# A minibinder at the strand edge of an alphaproteobacterial transporter

An aspartate stood out at this site, a negative charge on a helix face otherwise lined largely with alanine, valine and methionine. Beside the helix ran a β-strand with backbone groups free to pair. The target was a transporter from Alphaproteobacteria, or possibly one domain of it, and the binder had 66 residues. The structures, and every verdict on whether a mutation helped or harmed binding, were computed rather than measured.

Target sequence: MNEAAIRFLILIVEGEEEVGNAEVDLARIAPPYYAFKDFGSEVVMATPLGGSPLIMDGMRSAEVSDHAVRRFKSDRAARDELADTLALDQIVVEDFAAAFSIGLSGPIWTDDDRGAAGLVRAFLSAGKPVALIPGKHLLVAPEGAGNGLLILGDKGDSPHCAARALINVVADMRRGGGV

Starting binder: GSVKFSKDPGALQEGPWIFNLKEFSEFSKEQRREILRLVQKISKLRRKGEDTSESLKELQEVLDQQ

Predicted starting complex, target first:
């Protein structure tokens, strides 16, 4: 399957607002990363400030997360990508089919177009689907939206399941929407 | 907390289509494809400034099948 390459964005935004960059839990990041990779897609990871996020070692996880974490730890290319993430202001929505976000907290619809919430709104406004596994507290209101499809998980939902749901939407859009 | 799809037609015109992951995962493949077709159709009609009322009604009917 090698038509136009499908590219997914993974927004890693968990962490303290004061630091301005992300804390990475490999148990939450590796499963979606490999779901998108194994689908045959390109994956770009981004953090608020770019570069290397803070990695939270020692996490324990469910069976699927353990396999993906072990795979990630032995995958030099994936580790190199995580060590050199793009900053959010480097993201061009047109380059991506969809976005997957982990850790977003606070309101999505605000006056501020910068940051992760602004980028999520930009994907949705462009009619591109977004899946979210929220962080501490996420506030989603119906106003301010008009396009796109948002798949919203709870904080405890499986990132793997959310990624697969997003993949299914993207796959259906390319096959059904093209006709 | 979970976020629900808005059933107010005015609100639907102003926001994204928001689905809770668990509810979205319960749609059959056929329902998911029909929802996506309608969402895309409504988005195109909206961009053109055309009437979306019939398509919004169809979408609500698909959603009500759950």

Residues numbered above 100 belong to the target, and all others to the binder. In the starting model, the backbone from Trp17 to Leu21 paired with the target's Gly148, Leu150 and Leu152. Phe19, Leu21, Phe24 and Leu36 supplied nonpolar contacts, while Arg32 and Arg33 formed salt bridges to that aspartate, Asp172. Each variant was made from and compared with the working design, the best found up to that point.

## Ile3, Asn8 and Tyr24

The variant with isoleucine in place of Val3, asparagine in place of Asp8 and tyrosine in place of Phe24 was predicted to bind better. Only position 24, in the binder's first helix, steadily touched the target, and tyrosine preserved the ring's contacts with Ile151 and Val169. Leu36 exchanged Val169 for Met173, and Arg32 lost its salt bridge. These changes did not clearly explain the gain. All three mutations entered the working design.

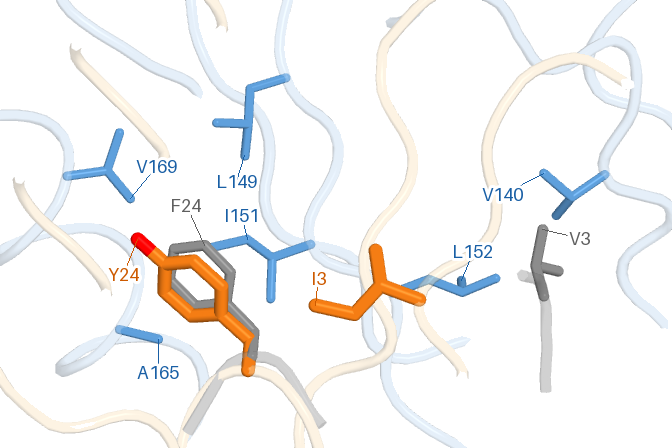
Tyrosine in place of Phe24 and isoleucine in place of Val3, with the target's Ile151 and Val169; old side chains are gray, new ones orange and target residues blue. The close-ups each come from a single predicted structure, whose polar contacts are dashed; a bond that most other predictions lack is treated as absent in the text.

## Tyr17 and Phe21

Taken together, tyrosine in place of Trp17 and phenylalanine in place of Leu21 appeared to disfavor binding strongly in the prediction. No reliable complex emerged. Trp17 had hydrogen-bonded to the target's backbone and lain against Ala145, while Leu21 had nestled among Ile151, Gly153, Asp157 and Ala162. A rigid ring may have fitted that recess poorly, though either mutation could have been responsible.

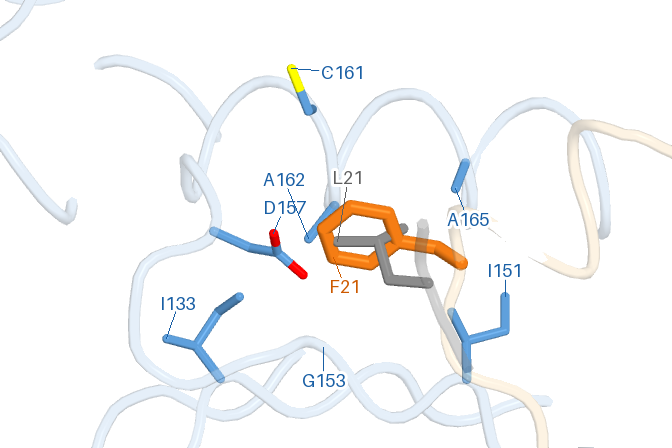
Phenylalanine in place of Leu21, with the target's Ile151, Gly153, Asp157 and Ala162.

## Pro6, Asp20 and Phe24

With proline in place of Ser6, aspartate in place of Asn20 and phenylalanine in place of Tyr24, predicted binding worsened sharply. The binder shifted, losing the contacts of position 6 with Glu143 and position 24 with Ile151 and Val169, along with the Arg33 salt bridge. Phenylalanine had packed normally in the starting design, which cast suspicion on the loop proline or the new charge on the pairing strand.

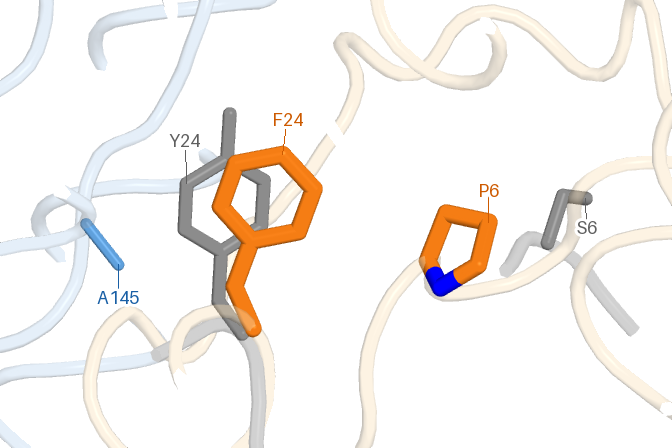
Phenylalanine in place of Tyr24 and proline in place of Ser6, with the target's Ala145 and the old binder laid onto the new pose.

## Asp14 and Ile36

The variant carrying aspartate in place of Glu14 and isoleucine in place of Leu36 was expected to bind better. In the binder's second helix, Ile36 reached Val169 as well as the Asp172 and Met173 that leucine had touched. Its different branching may have suited this largely nonpolar surface, although its effect was not isolated. Asp14 gave up a faint loop contact, Trp17 gained Leu149, and Gly15 lost a backbone hydrogen bond. Both mutations were carried forward.

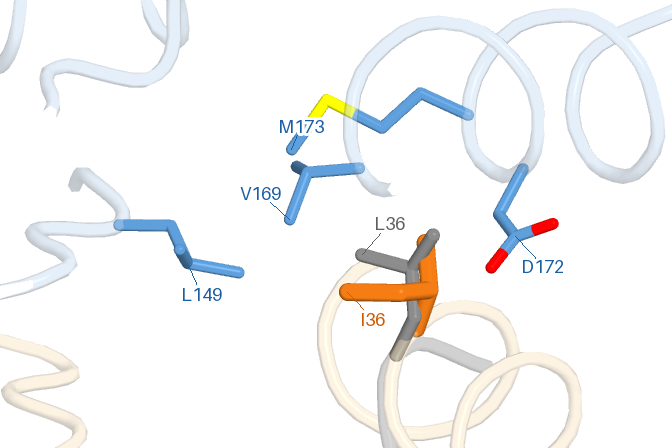
Isoleucine in place of Leu36, with the target's Val169, Asp172 and Met173.

## Ile19 and Glu41

As a pair, isoleucine in place of Phe19 and glutamate in place of Lys41 appeared to weaken modelled binding. Ile19 retained the strand's backbone hydrogen bonds and touched Ile151, but no longer reached Leu149. Tyr24 lost Ile151, while Ser43 gained a hydrogen bond to Asn147. The smaller side chain perhaps covered the target's strand less fully. Position 41 made no lasting contact with either charge.

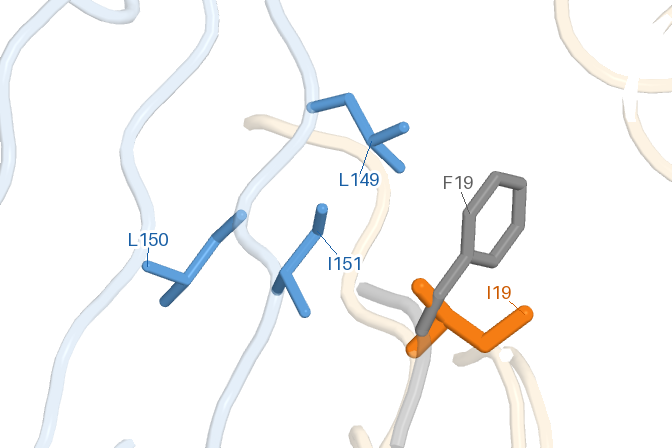
Isoleucine in place of Phe19, with the target's Leu149, Leu150 and Ile151.

## Asn6, Phe17 and His19

Binding with asparagine in place of Ser6, phenylalanine in place of Trp17 and histidine in place of Phe19 was computed to be far poorer. The binder found no dependable position. Both original rings had rested on Leu149, so shrinking one and making the other polar plausibly undermined the same hydrophobic patch. Ser6 had lain clear of the target in the working design.

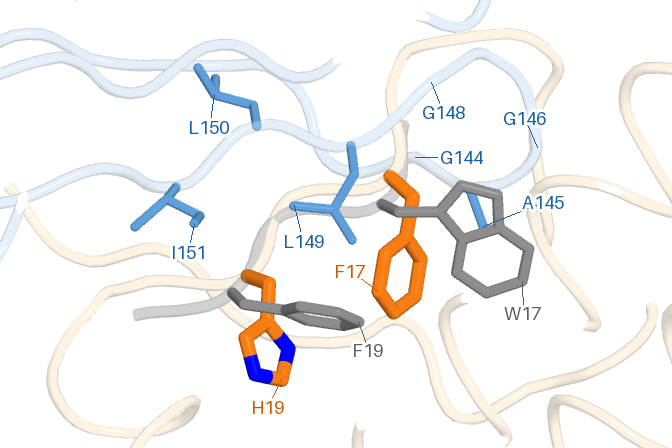
Phenylalanine in place of Trp17 and histidine in place of Phe19, with the target's Gly148, Leu149, Leu150 and Ile151.

## Glu8, Val19 and Lys33

The variant with glutamate in place of Asn8, valine in place of Phe19 and lysine in place of Arg33 was predicted to bind much worse. Val19 kept its backbone pairing and Leu149 but lost Ile151, and Trp17 slipped off Leu149. Lys33 only grazed Asp172, where arginine had formed a salt bridge despite the target's nearby Arg175. Charge alone apparently did not secure that bridge. Position 8 remained outside the interface.

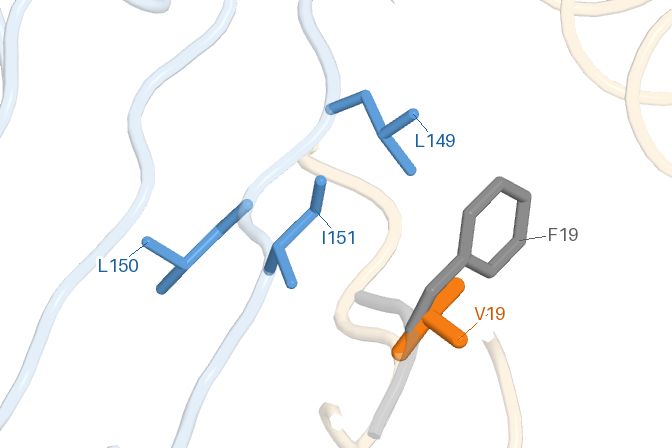
Valine in place of Phe19, with the target's Leu149, Leu150 and Ile151.

## Gly25 and Gln32

In combination, glycine in place of Ser25 and glutamine in place of Arg32 appeared highly unfavorable to predicted binding. The original residues had merely brushed the target's helix. Their replacements lay loosely by its Pro142 loop, in a different pose altogether. Glycine may have loosened the binder's first helix, and glutamine removed a positive charge near Asp172, but such light contacts did not account for so large an effect.

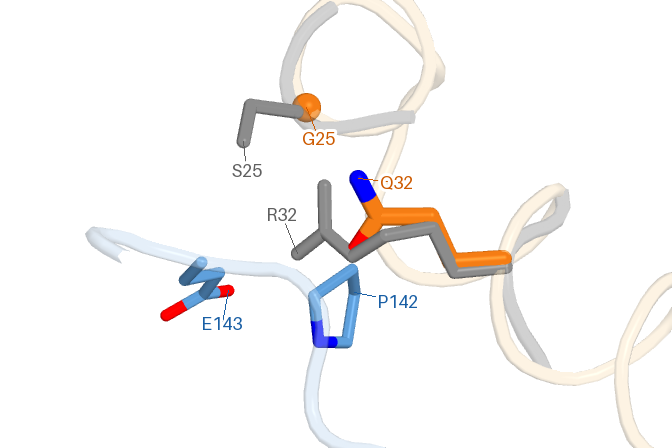
Glutamine in place of Arg32 and glycine in place of Ser25, with the target's Pro142 and Glu143 and the old binder laid onto the new pose.

## Asp8, Phe24 and Arg40

With aspartate in place of Asn8, phenylalanine in place of Tyr24 and arginine in place of Gln40, modelled binding declined. Arg40 stayed against Met173 and added a hydrogen bond to its backbone, Phe24 matched the tyrosine's contacts, and Arg32 recovered its salt bridge. Asp8 touched nothing steadily, and Trp17 lost Leu149. Additional polar bonds thus did not guarantee a better prediction.

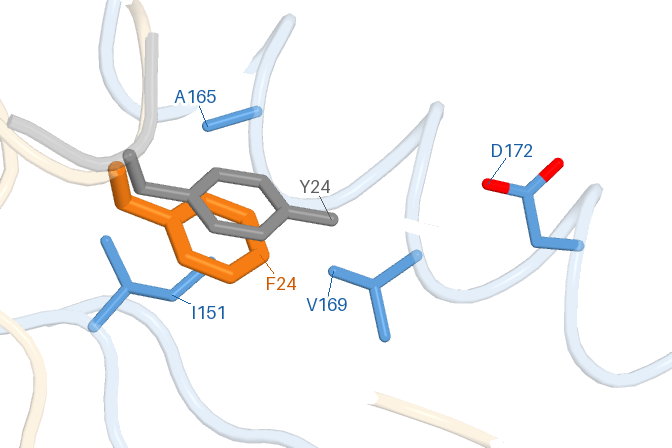
Phenylalanine in place of Tyr24, with the target's Ile151 and Val169.

## Val16, Ile19 and Arg57

The variant bearing valine in place of Pro16, isoleucine in place of Phe19 and arginine in place of Lys57 was expected to bind less well. Val16 reached Trp109, whereas proline had skimmed the target's glycine-rich loop. This time Ile19 held Leu149 and lost Ile151, as did Tyr24, again suggesting incomplete cover of the strand. Arg57, in the third helix, made no steady contact.

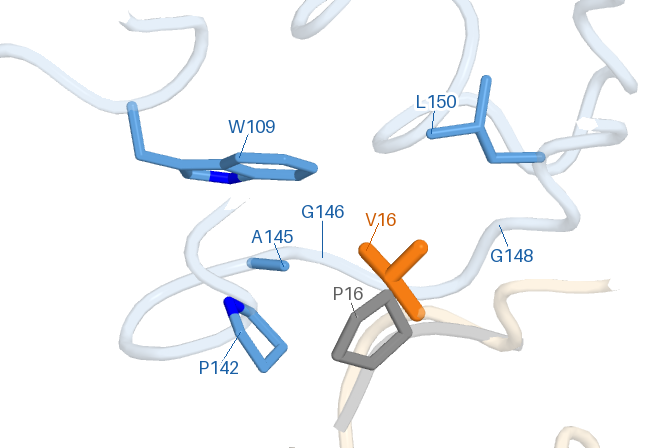
Valine in place of Pro16, with the target's Trp109, Pro142, Gly146 and Gly148.

## Trp6, Met22 and Asp24

Taken as a set, tryptophan in place of Ser6, methionine in place of Lys22 and aspartate in place of Tyr24 appeared to disfavor computed binding severely. No credible pose was obtained. Of the original residues, only Tyr24 had been in steady contact. Putting a small carboxylate against Ile151 and Val169 was the likeliest cause, since burying an unpaired charge is costly.

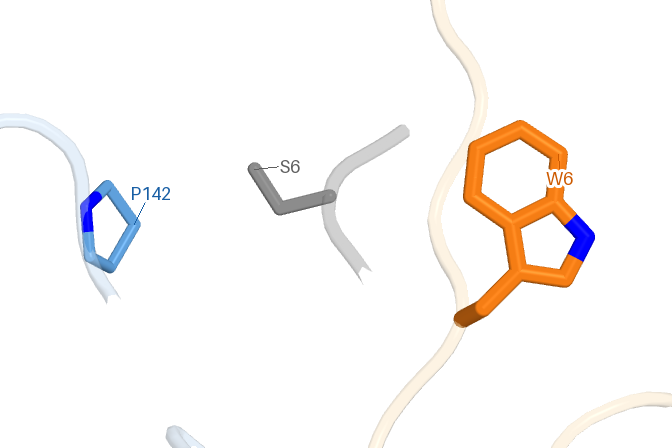
Tryptophan in place of Ser6, with the target's Pro142 and the variant laid onto the earlier design's pose.

## Tyr21 and Glu46

Binding with tyrosine in place of Leu21 and glutamate in place of Arg46 was predicted to deteriorate greatly. The complex could not be modelled with confidence. Arg46 had made only glancing contact with Asn147, whereas Leu21 had occupied the recess by Gly153 and Ala162. As with phenylalanine there, the result suggested a space ill suited to an aromatic ring.

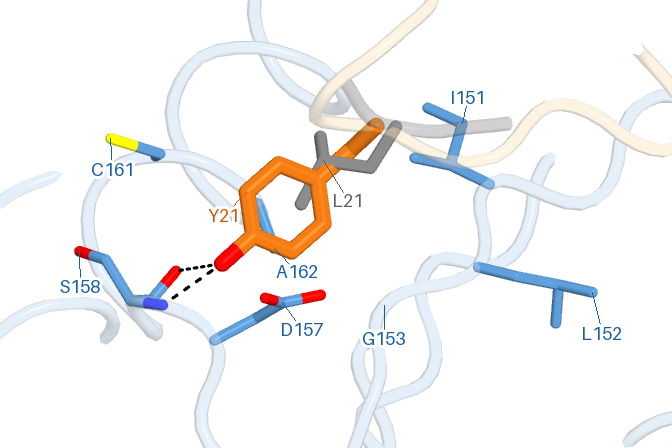
Tyrosine in place of Leu21, with the target's Ile151, Gly153, Asp157 and Ala162.

## Ser1, Met40 and Glu48

The variant with serine in place of Gly1, methionine in place of Gln40 and glutamate in place of Lys48 was computed to bind better. Like glutamine, Met40 lay against the target's Met173, but its flexible, nonpolar chain was plausibly the better partner. Lys22 gained contact with Asp157, and Tyr24 lost Ile151. Positions 1 and 48 stayed off the interface, though indirect contributions remained possible. All three mutations joined the working design.

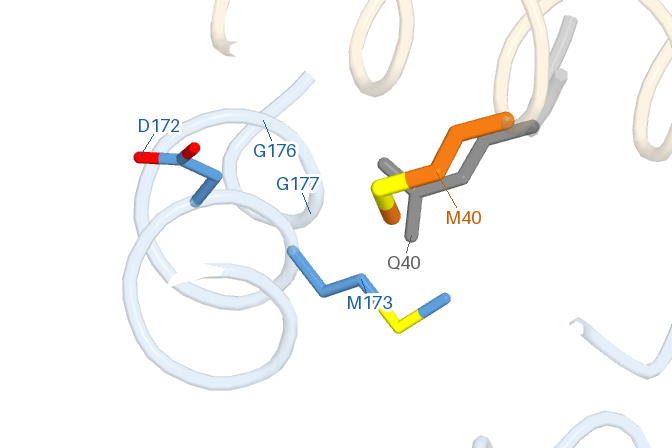
Methionine in place of Gln40, with the target's Asp172, Met173 and Gly176.

## Lys13, Ile19 and Glu41

Together, lysine in place of Gln13, isoleucine in place of Phe19 and glutamate in place of Lys41 appeared to weaken predicted binding greatly. Lys13 just reached Ala145, Ile19 kept the phenylalanine's partners, Glu41 made no contact, and Tyr24 gained Ala165. The contacts did not explain the decline, although Ile19 and Glu41 had fared poorly together before.

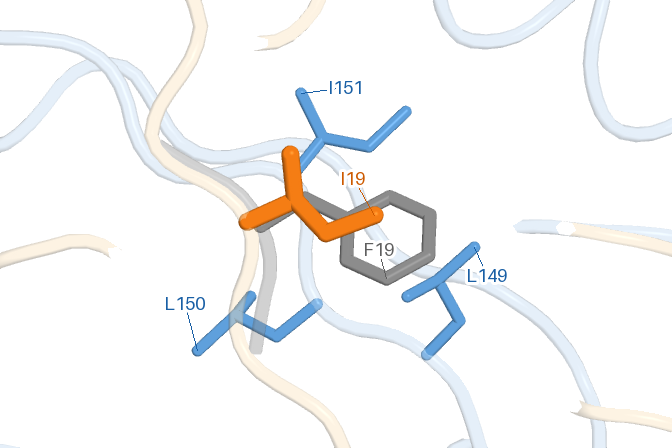
Isoleucine in place of Phe19, with the target's Leu149, Leu150 and Ile151.

## Tyr19, Lys36 and Gly43

With tyrosine in place of Phe19, lysine in place of Ile36 and glycine in place of Ser43, expected binding fell steeply. Tyr19 preserved the strand contacts and Gly43 skimmed the target's loop, but Lys36 lost Val169 and Asp172 and scarcely met Met173. The binder shifted, drawing Met40 off Met173. A charged residue was probably a poor substitute on this nonpolar patch, even beside an aspartate.

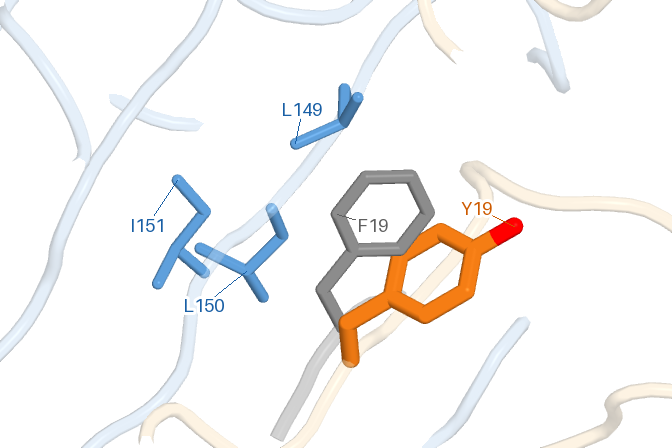
Tyrosine in place of Phe19, with the target's Leu149, Leu150 and Ile151.

## Leu16 and Phe40

The variant with leucine in place of Pro16 and phenylalanine in place of Met40 was predicted to bind far worse. Both larger residues found new partners, Leu16 reaching Trp109 and Leu124, and Phe40 adding Leu149 to Met173. The pose moved, however, and Trp17 lost Leu149. The extra bulk may have displaced the binder instead of filling vacant space.

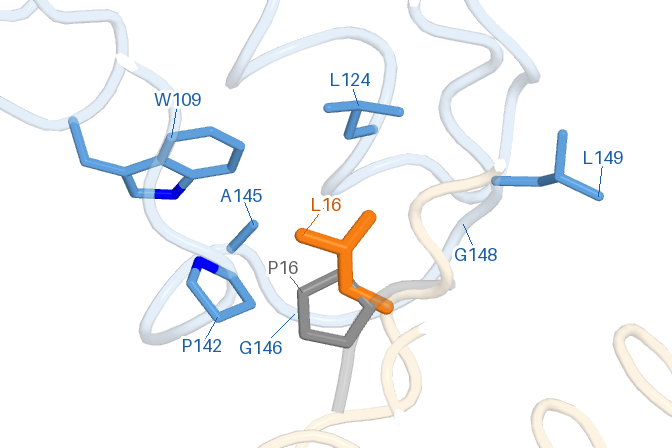
Leucine in place of Pro16, with the target's Trp109, Leu124, Ala145 and Gly146.

## Gln25 and Glu41

Jointly, glutamine in place of Ser25 and glutamate in place of Lys41 appeared strongly unfavorable to modelled binding. Neither original residue had steadily touched the target, and Gln25 only brushed Cys161. Yet the binder shifted, breaking the backbone bond from Trp17 to Gly148 and the salt bridge from Lys22 to Asp157. The effect was presumably indirect.

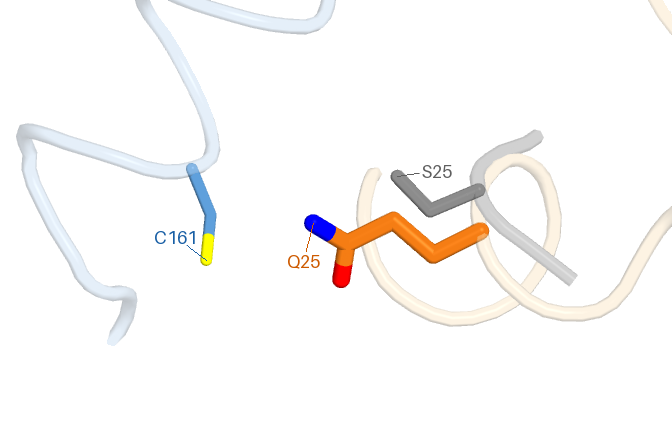
Glutamine in place of Ser25, with the target's Cys161.

## Gln16, Met17 and His21

Binding with glutamine in place of Pro16, methionine in place of Trp17 and histidine in place of Leu21 was computed to worsen markedly. Gln16 hydrogen-bonded to the backbone of Ala141 and Pro142, but Met17 lost the tryptophan's strand pairing and His21 lost Ile151 and Asp157. In the shifted pose, Arg32 took over the salt bridge from Arg33, and Met40 left Met173. The binder seemed to have loosened at both ends of its paired segment.

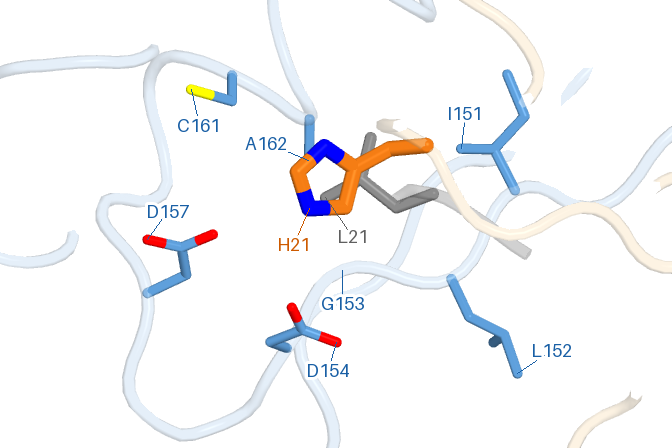
Histidine in place of Leu21, with the target's Ile151, Leu152, Gly153, Cys161 and Ala162.

## What the target favored

The best design was the working design that took up Ser1, Met40 and Glu48, having already acquired Ile3, Asn8, Asp14, Tyr24 and Ile36. It was predicted to bind far better than the starting binder, with a confidently modelled interface.

Final binder: SSIKFSKNPGALQDGPWIFNLKEYSEFSKEQRREIIRLVMKISKLRREGEDTSESLKELQEVLDQQ

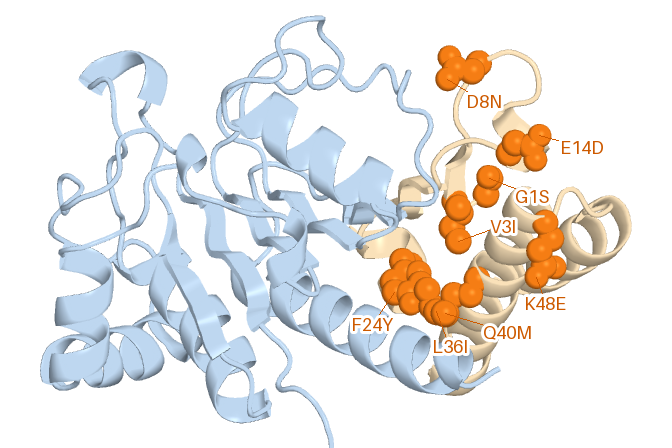
The final complex, with the target pale blue, the binder pale orange and side chains that differ from the start as orange spheres.

The predictions favored a binder that paired its backbone with the target's strand and covered the adjoining nonpolar surface. Trp17 and Phe19 provided large rings over Leu149, Ile18 lay on Leu150, and Leu21 filled the recess by Gly153 and Ala162. Along the target's helix, the preferred residues were aromatic at position 24, branched and nonpolar at 36, and flexible and nonpolar at 40. At the margins, Lys22 and Arg33 formed salt bridges with Asp157 and Asp172.

The predictions argued against smaller or more polar residues at 17 and 19, rings at 21, and charges at 24 and 36. Variants that replaced Pro16, Ser25 or Lys41 also fared poorly. Because mutations always came in groups, each preference remained an inference, but the models consistently favored keeping the strand's side chains intact and refining the helices beside it.